Designing a minibinder against a bacterial four helix bundle protein

The target is a bacterial four helix bundle protein with this sequence: MGNFKDLKAWQHARKLAILSKGAIACLPESERYALADQWRRAAYSVALNIAEGASRRGIKDFRKYLDIARSSLHEVEAILDLVAALDYFRPEDLAQIHAVRQECARTVYGLLRRLPDGPRQPGR

The starting binder is: EELTDDQLAIKEILQVAAAQLAASEGGGGGDEDDDENIAYIAKVFGVDAKELKKVFKKDPEAKEKLLRAAAEYDEPAFLAVFRSA

This is the structural model for those sequences.
């Protein structure tokens, strides 16, 4: 049967975590327990929440954890913009991470669009 | 055959639902989660969810074949097994 490792979203998230680890190591020591810690937590959260959702019971839990992964992908996007604005990286140094984050986000969003709705606000 | 982006997403959701149903074998808790996954599979293949649940309960061999066909997004194989069960 299927395994969370077969999900394209997870494969992209895994690559995002690996690339993020390398980039984080390049941050100055002053950021070790600040921006570096926040970046690490956000990047790992993407992969771990996709895996958690796929491994639990019920596809509504899958949707719930994909929503968490999506929020973490937005946080990574903000962090990438911030580290460039702080001159820690040249734009070309972040291009691959941006591309992988975007692929991951597209695949997570694709799944969310096709999963059955969780609880919705009253209306229809 | 080449899948559209939407069909690929549906196939991956089917894979997750089928794996979760296979892993829940014999468990007492989580019947509502199983029903949710059964309903999703039934909706995708255009079959009655209550009838699909009956097949899963009474025919473990058919259940295995149905879950495998669902995970492959193989509608002809799925319907053939369902209708013969």
């Amino acid at each position: 049967m299927g395994n969370f490792k077969d999900l394209k979203a997870w494969q992209h998230a895994r690559k995002l975590a690996i690339l993020s680890k390398g980039a984080i190591a390049c941050l100055p020591e002053s950021e070790r327990y600040a921006l570096a810690d926040q970046w690490r937590r956000a990047a790992y959260s993407v992969a771990l929440n996709i895996a958690e959702g796929a491994s639990r019971r019920g596809i509504k839990d899958f949707r719930k954890y994909l929503d968490i992964a999506r929020s973490s992908l937005h946080e990574v996007e903000a962090i990438l913009d911030l580290v460039a604005a702080l001159d820690y990286f040249r734009p070309e140094d972040l291009a691959q991470i941006h591309a992988v984050r975007q692929e991951c986000a597209r695949t997570v969003y694709g799944l969310l669009r096709r999963l059955p709705d969780g609880p919705r606000q009253p209306g229809r | 055959e080449e899948l559209t982006d939407d069909q690929l997403a549906i196939k991956e959701i089917l894979q997750v639902a089928a794996a979760q149903l296979a892993a829940s074998e014999g468990g007492g808790g989580g019947d509502e989660d199983d029903d949710e996954n059964i309903a999703y599979i039934a909706k995708v293949f255009g079959v009655d969810a209550k009838e699909l649940k009956k097949v899963f309960k009474k025919d473990p061999e058919a259940k295995e074949k149905l879950l495998r066909a669902a995970a492959e997004y193989d509608e002809p194989a799925f319907l053939a097994v369902f209708r013969s069960a």

All structures here are computed models, and every effect on binding is predicted from them rather than measured.

The first trial is E64->R, and predicted affinity is neither gained nor lost. Position 64 is in the binder's fourth helix, and neither glutamate nor arginine makes a lasting contact with the target there, which probably explains why reversing the charge matters so little. The starting design remains the parent sequence, the best so far and the one the next change is made on.

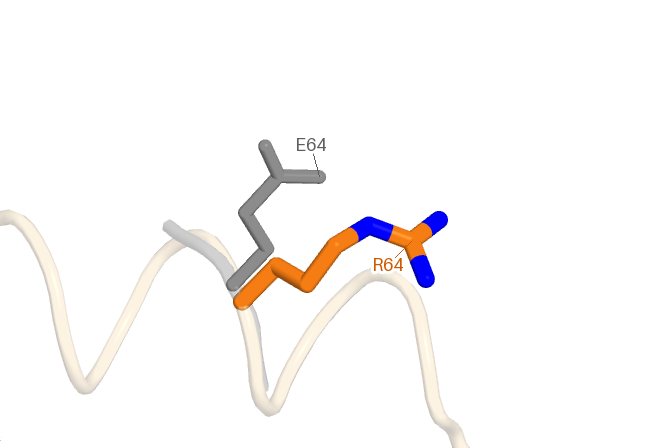
E64->R, with no target residue near enough to draw; close-ups show the old side chain in gray, the new one in orange and target residues in blue. Dashes in these pictures mark polar contacts in a single prediction; the text counts only contacts that most of the models share.

Next is I13->M + E36->R, and the predicted verdict is strongly detrimental. In the parent sequence, I13 in the first helix rests against the target's R114 and L115, while E36 in the second helix hydrogen bonds to the backbone of the target's I59 and K60. The variant has no reliable docked model. Arginine could be repelled by K60, and methionine could fit less well than isoleucine, but the two effects can't be separated.

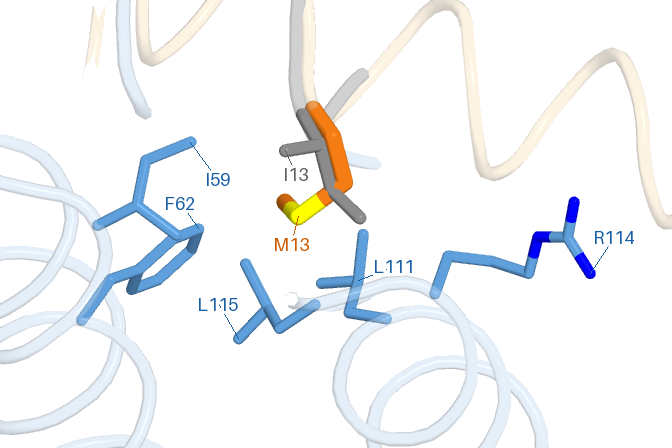
I13->M with target residues I59, F62, L111, R114 and L115.

Swap in E12->G and the binder is predicted to end up weaker. The first-helix glutamate lies against the target's L7 and hydrogen bonds to the backbone of its K8, whereas glycine only grazes the target's L7 and L111. Binder A9 picks up a contact with target G110, but that apparently doesn't make up for the missing side chain. Glycine also tends to destabilize helices.

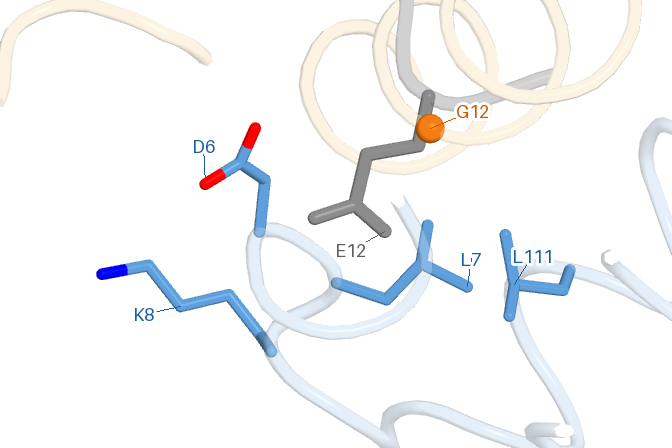
E12->G with target residues D6, L7, K8 and L111.

N37->D is a large predicted loss for binding. N37, in the second helix, hydrogen bonds to the backbone of the target's I59, and with aspartate the model finds no convincing way to dock the binder. The two side chains are nearly the same shape, so the likely cause is chemical: aspartate adds a negative charge and lacks the amide NH2 that can donate a hydrogen bond to a backbone carbonyl.

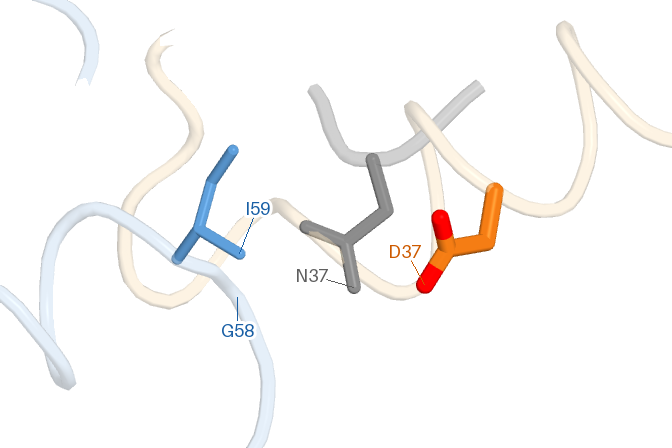
N37->D overlaid on the parent's pose, with target residues G58 and I59.

With E36->R + R68->E, modelled affinity falls far below that of the parent sequence. R36 still touches the target's K60, but it brings two positive charges together and gives up glutamate's backbone hydrogen bonds. Position 68, in the fourth helix, only loses a glancing contact with target M1. Binder D6 and Y40 also lose their salt bridge and hydrogen bond, respectively, to target R114. E36->R is the natural suspect, since both variants carrying it fare badly, though it is never tested alone.

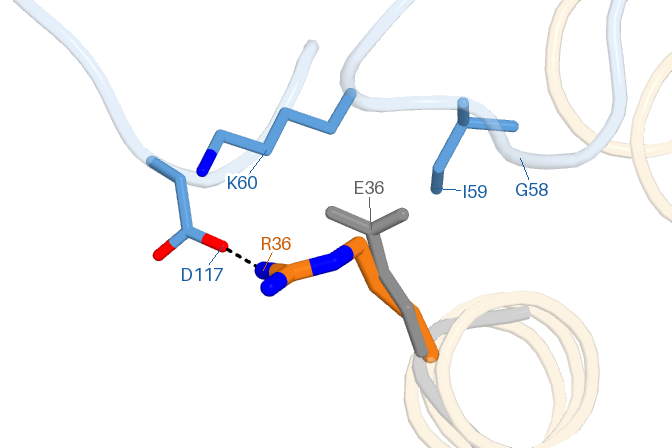
E36->R with target residues G58, I59, K60 and D117.

As a result of Q15->M, predicted affinity is gained. Glutamine at this first-helix position has no consistent contact, while methionine settles against G2, N3 and L7 near the target's N-terminus. A flexible, nonpolar side chain plausibly suits this patch because it can cover the leucine without needing a hydrogen bond partner. Elsewhere, binder S24 gains a hydrogen bond to target R57, and binder D6 loses its salt bridge to target R114. This variant becomes the parent sequence.

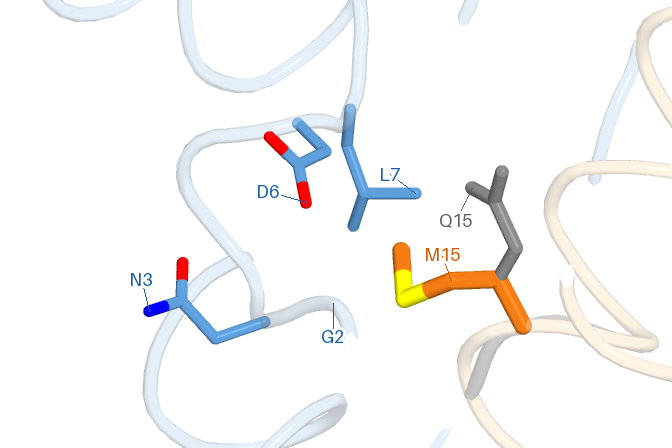
Q15->M with target residues G2, N3, D6 and L7.

For Q20->D + R68->I, the computed verdict is heavily detrimental. Q20 reaches from the first helix to the target's G53, A54 and the R56 to G58 loop, both packing and hydrogen bonding to backbone. The shorter aspartate keeps only a contact with R57 and a hydrogen bond to G58, and binder V16 and L67 lose their contacts with target L7 and M1, respectively. Position 68 just brushes the target's M1 either way. Poorer coverage of the loop seems the likelier cause, although the paired change leaves that open.

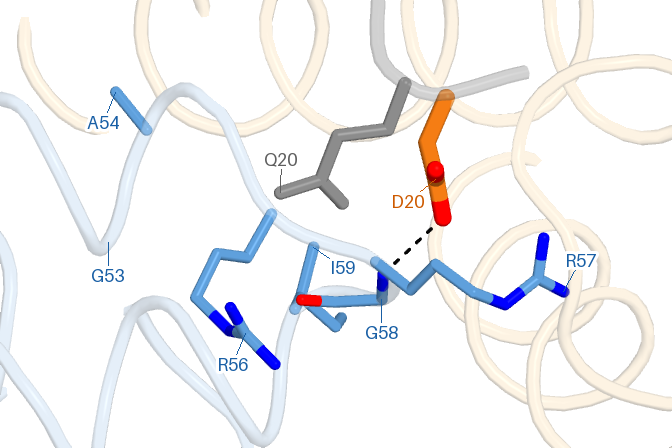
Q20->D with target residues G53, A54, R56, R57, G58 and I59.

Put in G28->A and the binder is expected to bind much like the parent sequence. This position is in the binder's glycine-rich loop, where neither residue stays in touch with the target. The extra methyl group seems to be tolerated but has nothing to pack against, and the change isn't kept.

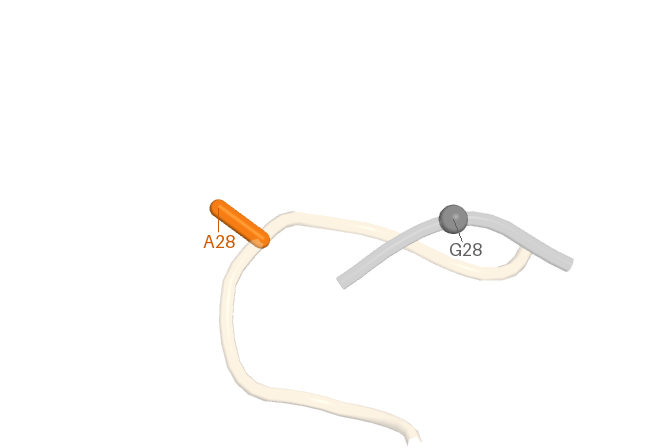
G28->A, with the old binder overlaid on the new pose and no target residue close enough to show.

Q20->K is a loss for predicted binding. Lysine still lies along the target's R56 and R57 and hydrogen bonds to the backbone of A54 and R56, but it no longer engages G53 or G58. Binder V16 also comes away from the target's L7 and A54. Lysine has the length for this site, so the trouble may be its positive charge beside two arginines, together with the reduced packing.

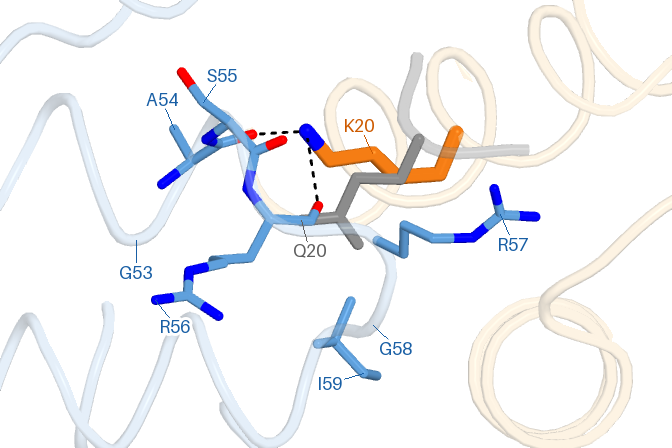
Q20->K with target residues G53 through I59.

With E36->D + Y40->F in the second helix, predicted affinity rises above that of the parent sequence. D36 trades a backbone hydrogen bond to the target's K60 for a salt bridge with that lysine. F40 stays on the target's I59, giving up tyrosine's contact with P116 and its hydrogen bond to the R114 backbone. Binder D6 also regains its salt bridge to target R114, and binder Q20 adds a hydrogen bond to the backbone of target I59. An acid beside lysine and a nonpolar ring on isoleucine both make chemical sense, so neither gets sole credit. Both go into the new parent sequence.

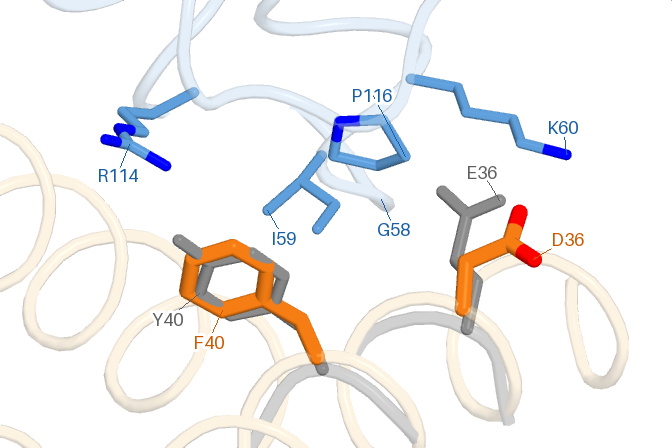
E36->D + Y40->F with target residues G58, I59, K60, R114 and P116.

After D5->E + G30->D, computed affinity is essentially unchanged. Either acid at position 5, near the start of the first helix, forms a salt bridge with the target's R106, and loop position 30 only skims the target's R57 before and after. The main interaction is preserved and no new one appears, which fits the flat result. The parent sequence stays as it is.

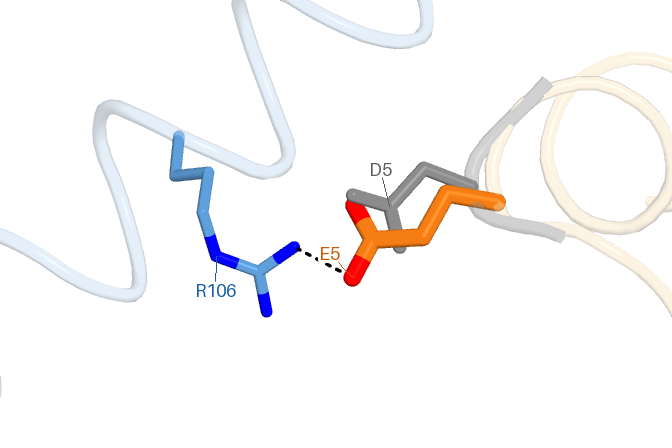
D5->E with target residue R106.

The predicted verdict on D34->N is inconsequential. D34, in the second helix, has a salt bridge with the target's R57, and asparagine loses it without finding another partner. That pairing evidently contributes little, perhaps because it is exposed to water or because binder D33 also lies against R57. The aspartate stays.

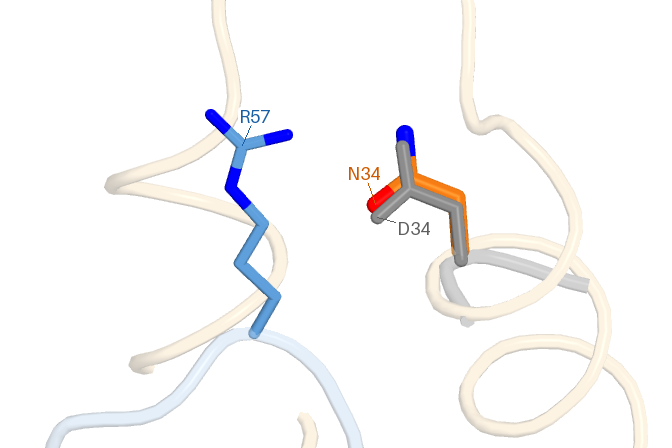
D34->N with target residue R57.

Swap in D31->W and modelled binding comes out about level with the parent sequence. Neither residue at this loop position holds a contact with the target, so even a large aromatic ring appears to add no useful interface. A few contacts shift elsewhere, with binder M15 trading the target's D6 for its N3, and the change is dropped.

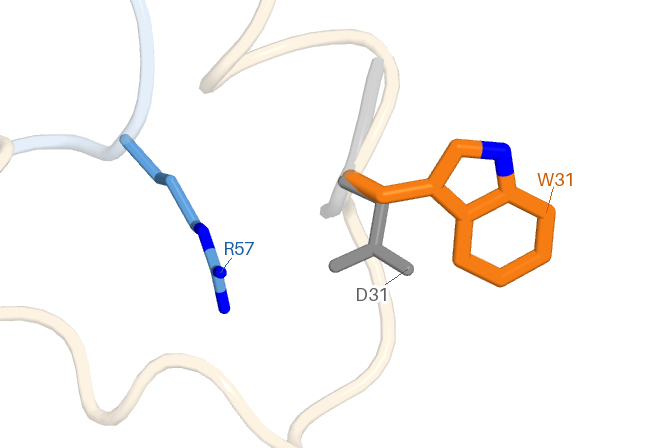
D31->W with target residue R57.

Q20->M is a gain for predicted binding. Methionine gives up all of glutamine's hydrogen bonds to the target backbone, yet packs along R56, R57 and G58 and extends that packing to I59. Binder N37 gains a hydrogen bond to the backbone of target R57, while it and binder V16 lose some packing. Taken with the aspartate and lysine variants, this suggests that the site favors a long, uncharged side chain covering the loop, and that glutamine's hydrogen bonds are replaceable. M20 is carried into the parent sequence.

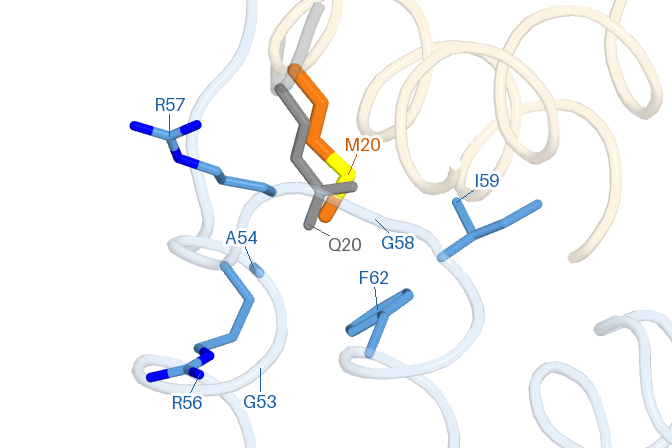
Q20->M with target residues G53, A54, R56, R57, G58, I59 and F62.

With E12->R + R68->E, predicted affinity drops sharply. No dependable complex is modelled, so only the parent's contacts offer clues. There, binder E12 sits on the target's L7 and hydrogen bonds to the K8 backbone, while binder R68 has no regular partner on the target. Arginine can't accept a hydrogen bond as glutamate does and may be repelled by K8. Still, R68->E appears only in variants that fare badly, so it can't be cleared.

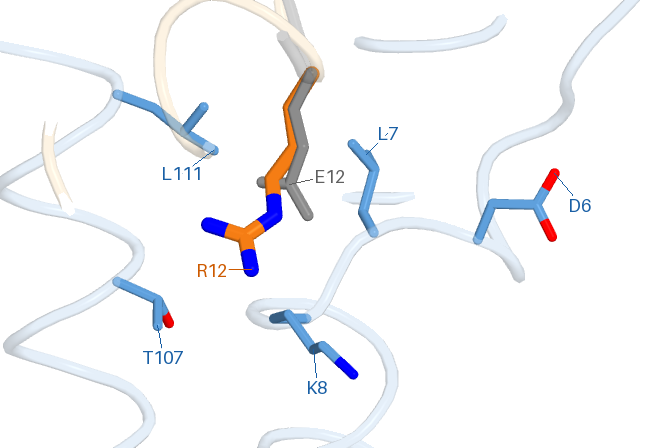
E12->R overlaid on the parent's pose, with target residues D6, L7, K8, T107 and L111.

As a result of E12->R + D36->Y, a great deal of predicted affinity is lost, again without a trustworthy docked structure. The pair removes two acids that contact the target, E12 at its L7 and K8, and D36 at its K60. Tyrosine is much bulkier than aspartate and can't keep the salt bridge. Either change could be enough to cause the loss, and neither is kept.

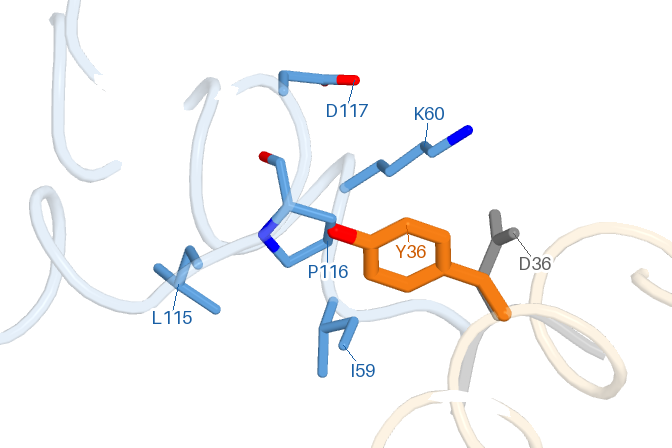
D36->Y overlaid on the parent's pose, with target residues I59, K60, L115, P116 and D117.

The best design overall carries Q15->M + Q20->M + E36->D + Y40->F. It has a confidently modelled interface and is predicted to bind far better than the starting design. Its sequence is: EELTDDQLAIKEILMVAAAMLAASEGGGGGDEDDDDNIAFIAKVFGVDAKELKKVFKKDPEAKEKLLRAAAEYDEPAFLAVFRSA

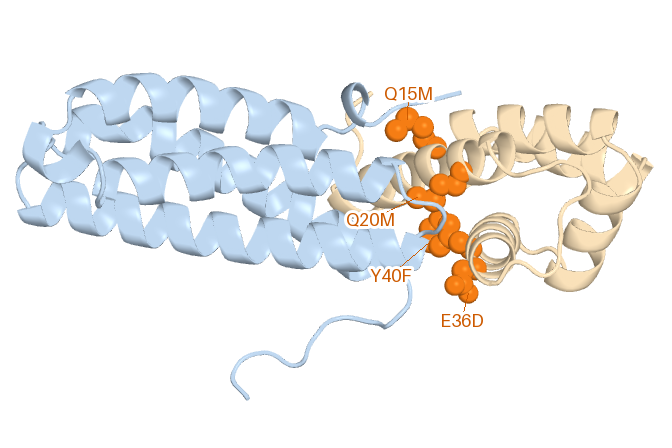
The final complex, with the target in pale blue, the binder in pale orange and side chains that differ from the start as orange spheres.

For this target, the predictions favor a first helix that combines nonpolar packing with well-placed acids. Binder A9, I10 and I13 together cover the target's L111, R114 and L115, and V16 meets its F62, though none of these is changed on its own. Methionine is favored at 15, against the target's N-terminal stretch and L7, and at 20, along its R56 to I59 loop. Acids at binder positions 5 and 6 pair with the target's R106 and R114, and glutamate at 12 holds its L7 and K8.

On the second helix, the models favor an acid at 36 facing the target's K60, asparagine at 37 to hydrogen bond with the loop backbone, and an aromatic ring at 40 on the target's I59, with D36 and F40 supported as a pair. They argue against glycine at 12, aspartate at 37 and lysine at 20. With less certainty, because these come only in paired changes, they also disfavor arginine at 12 or 36, tyrosine at 36 and aspartate at 20. The changes tried at binder positions 28, 30, 31, 34 and 64 make little predicted difference.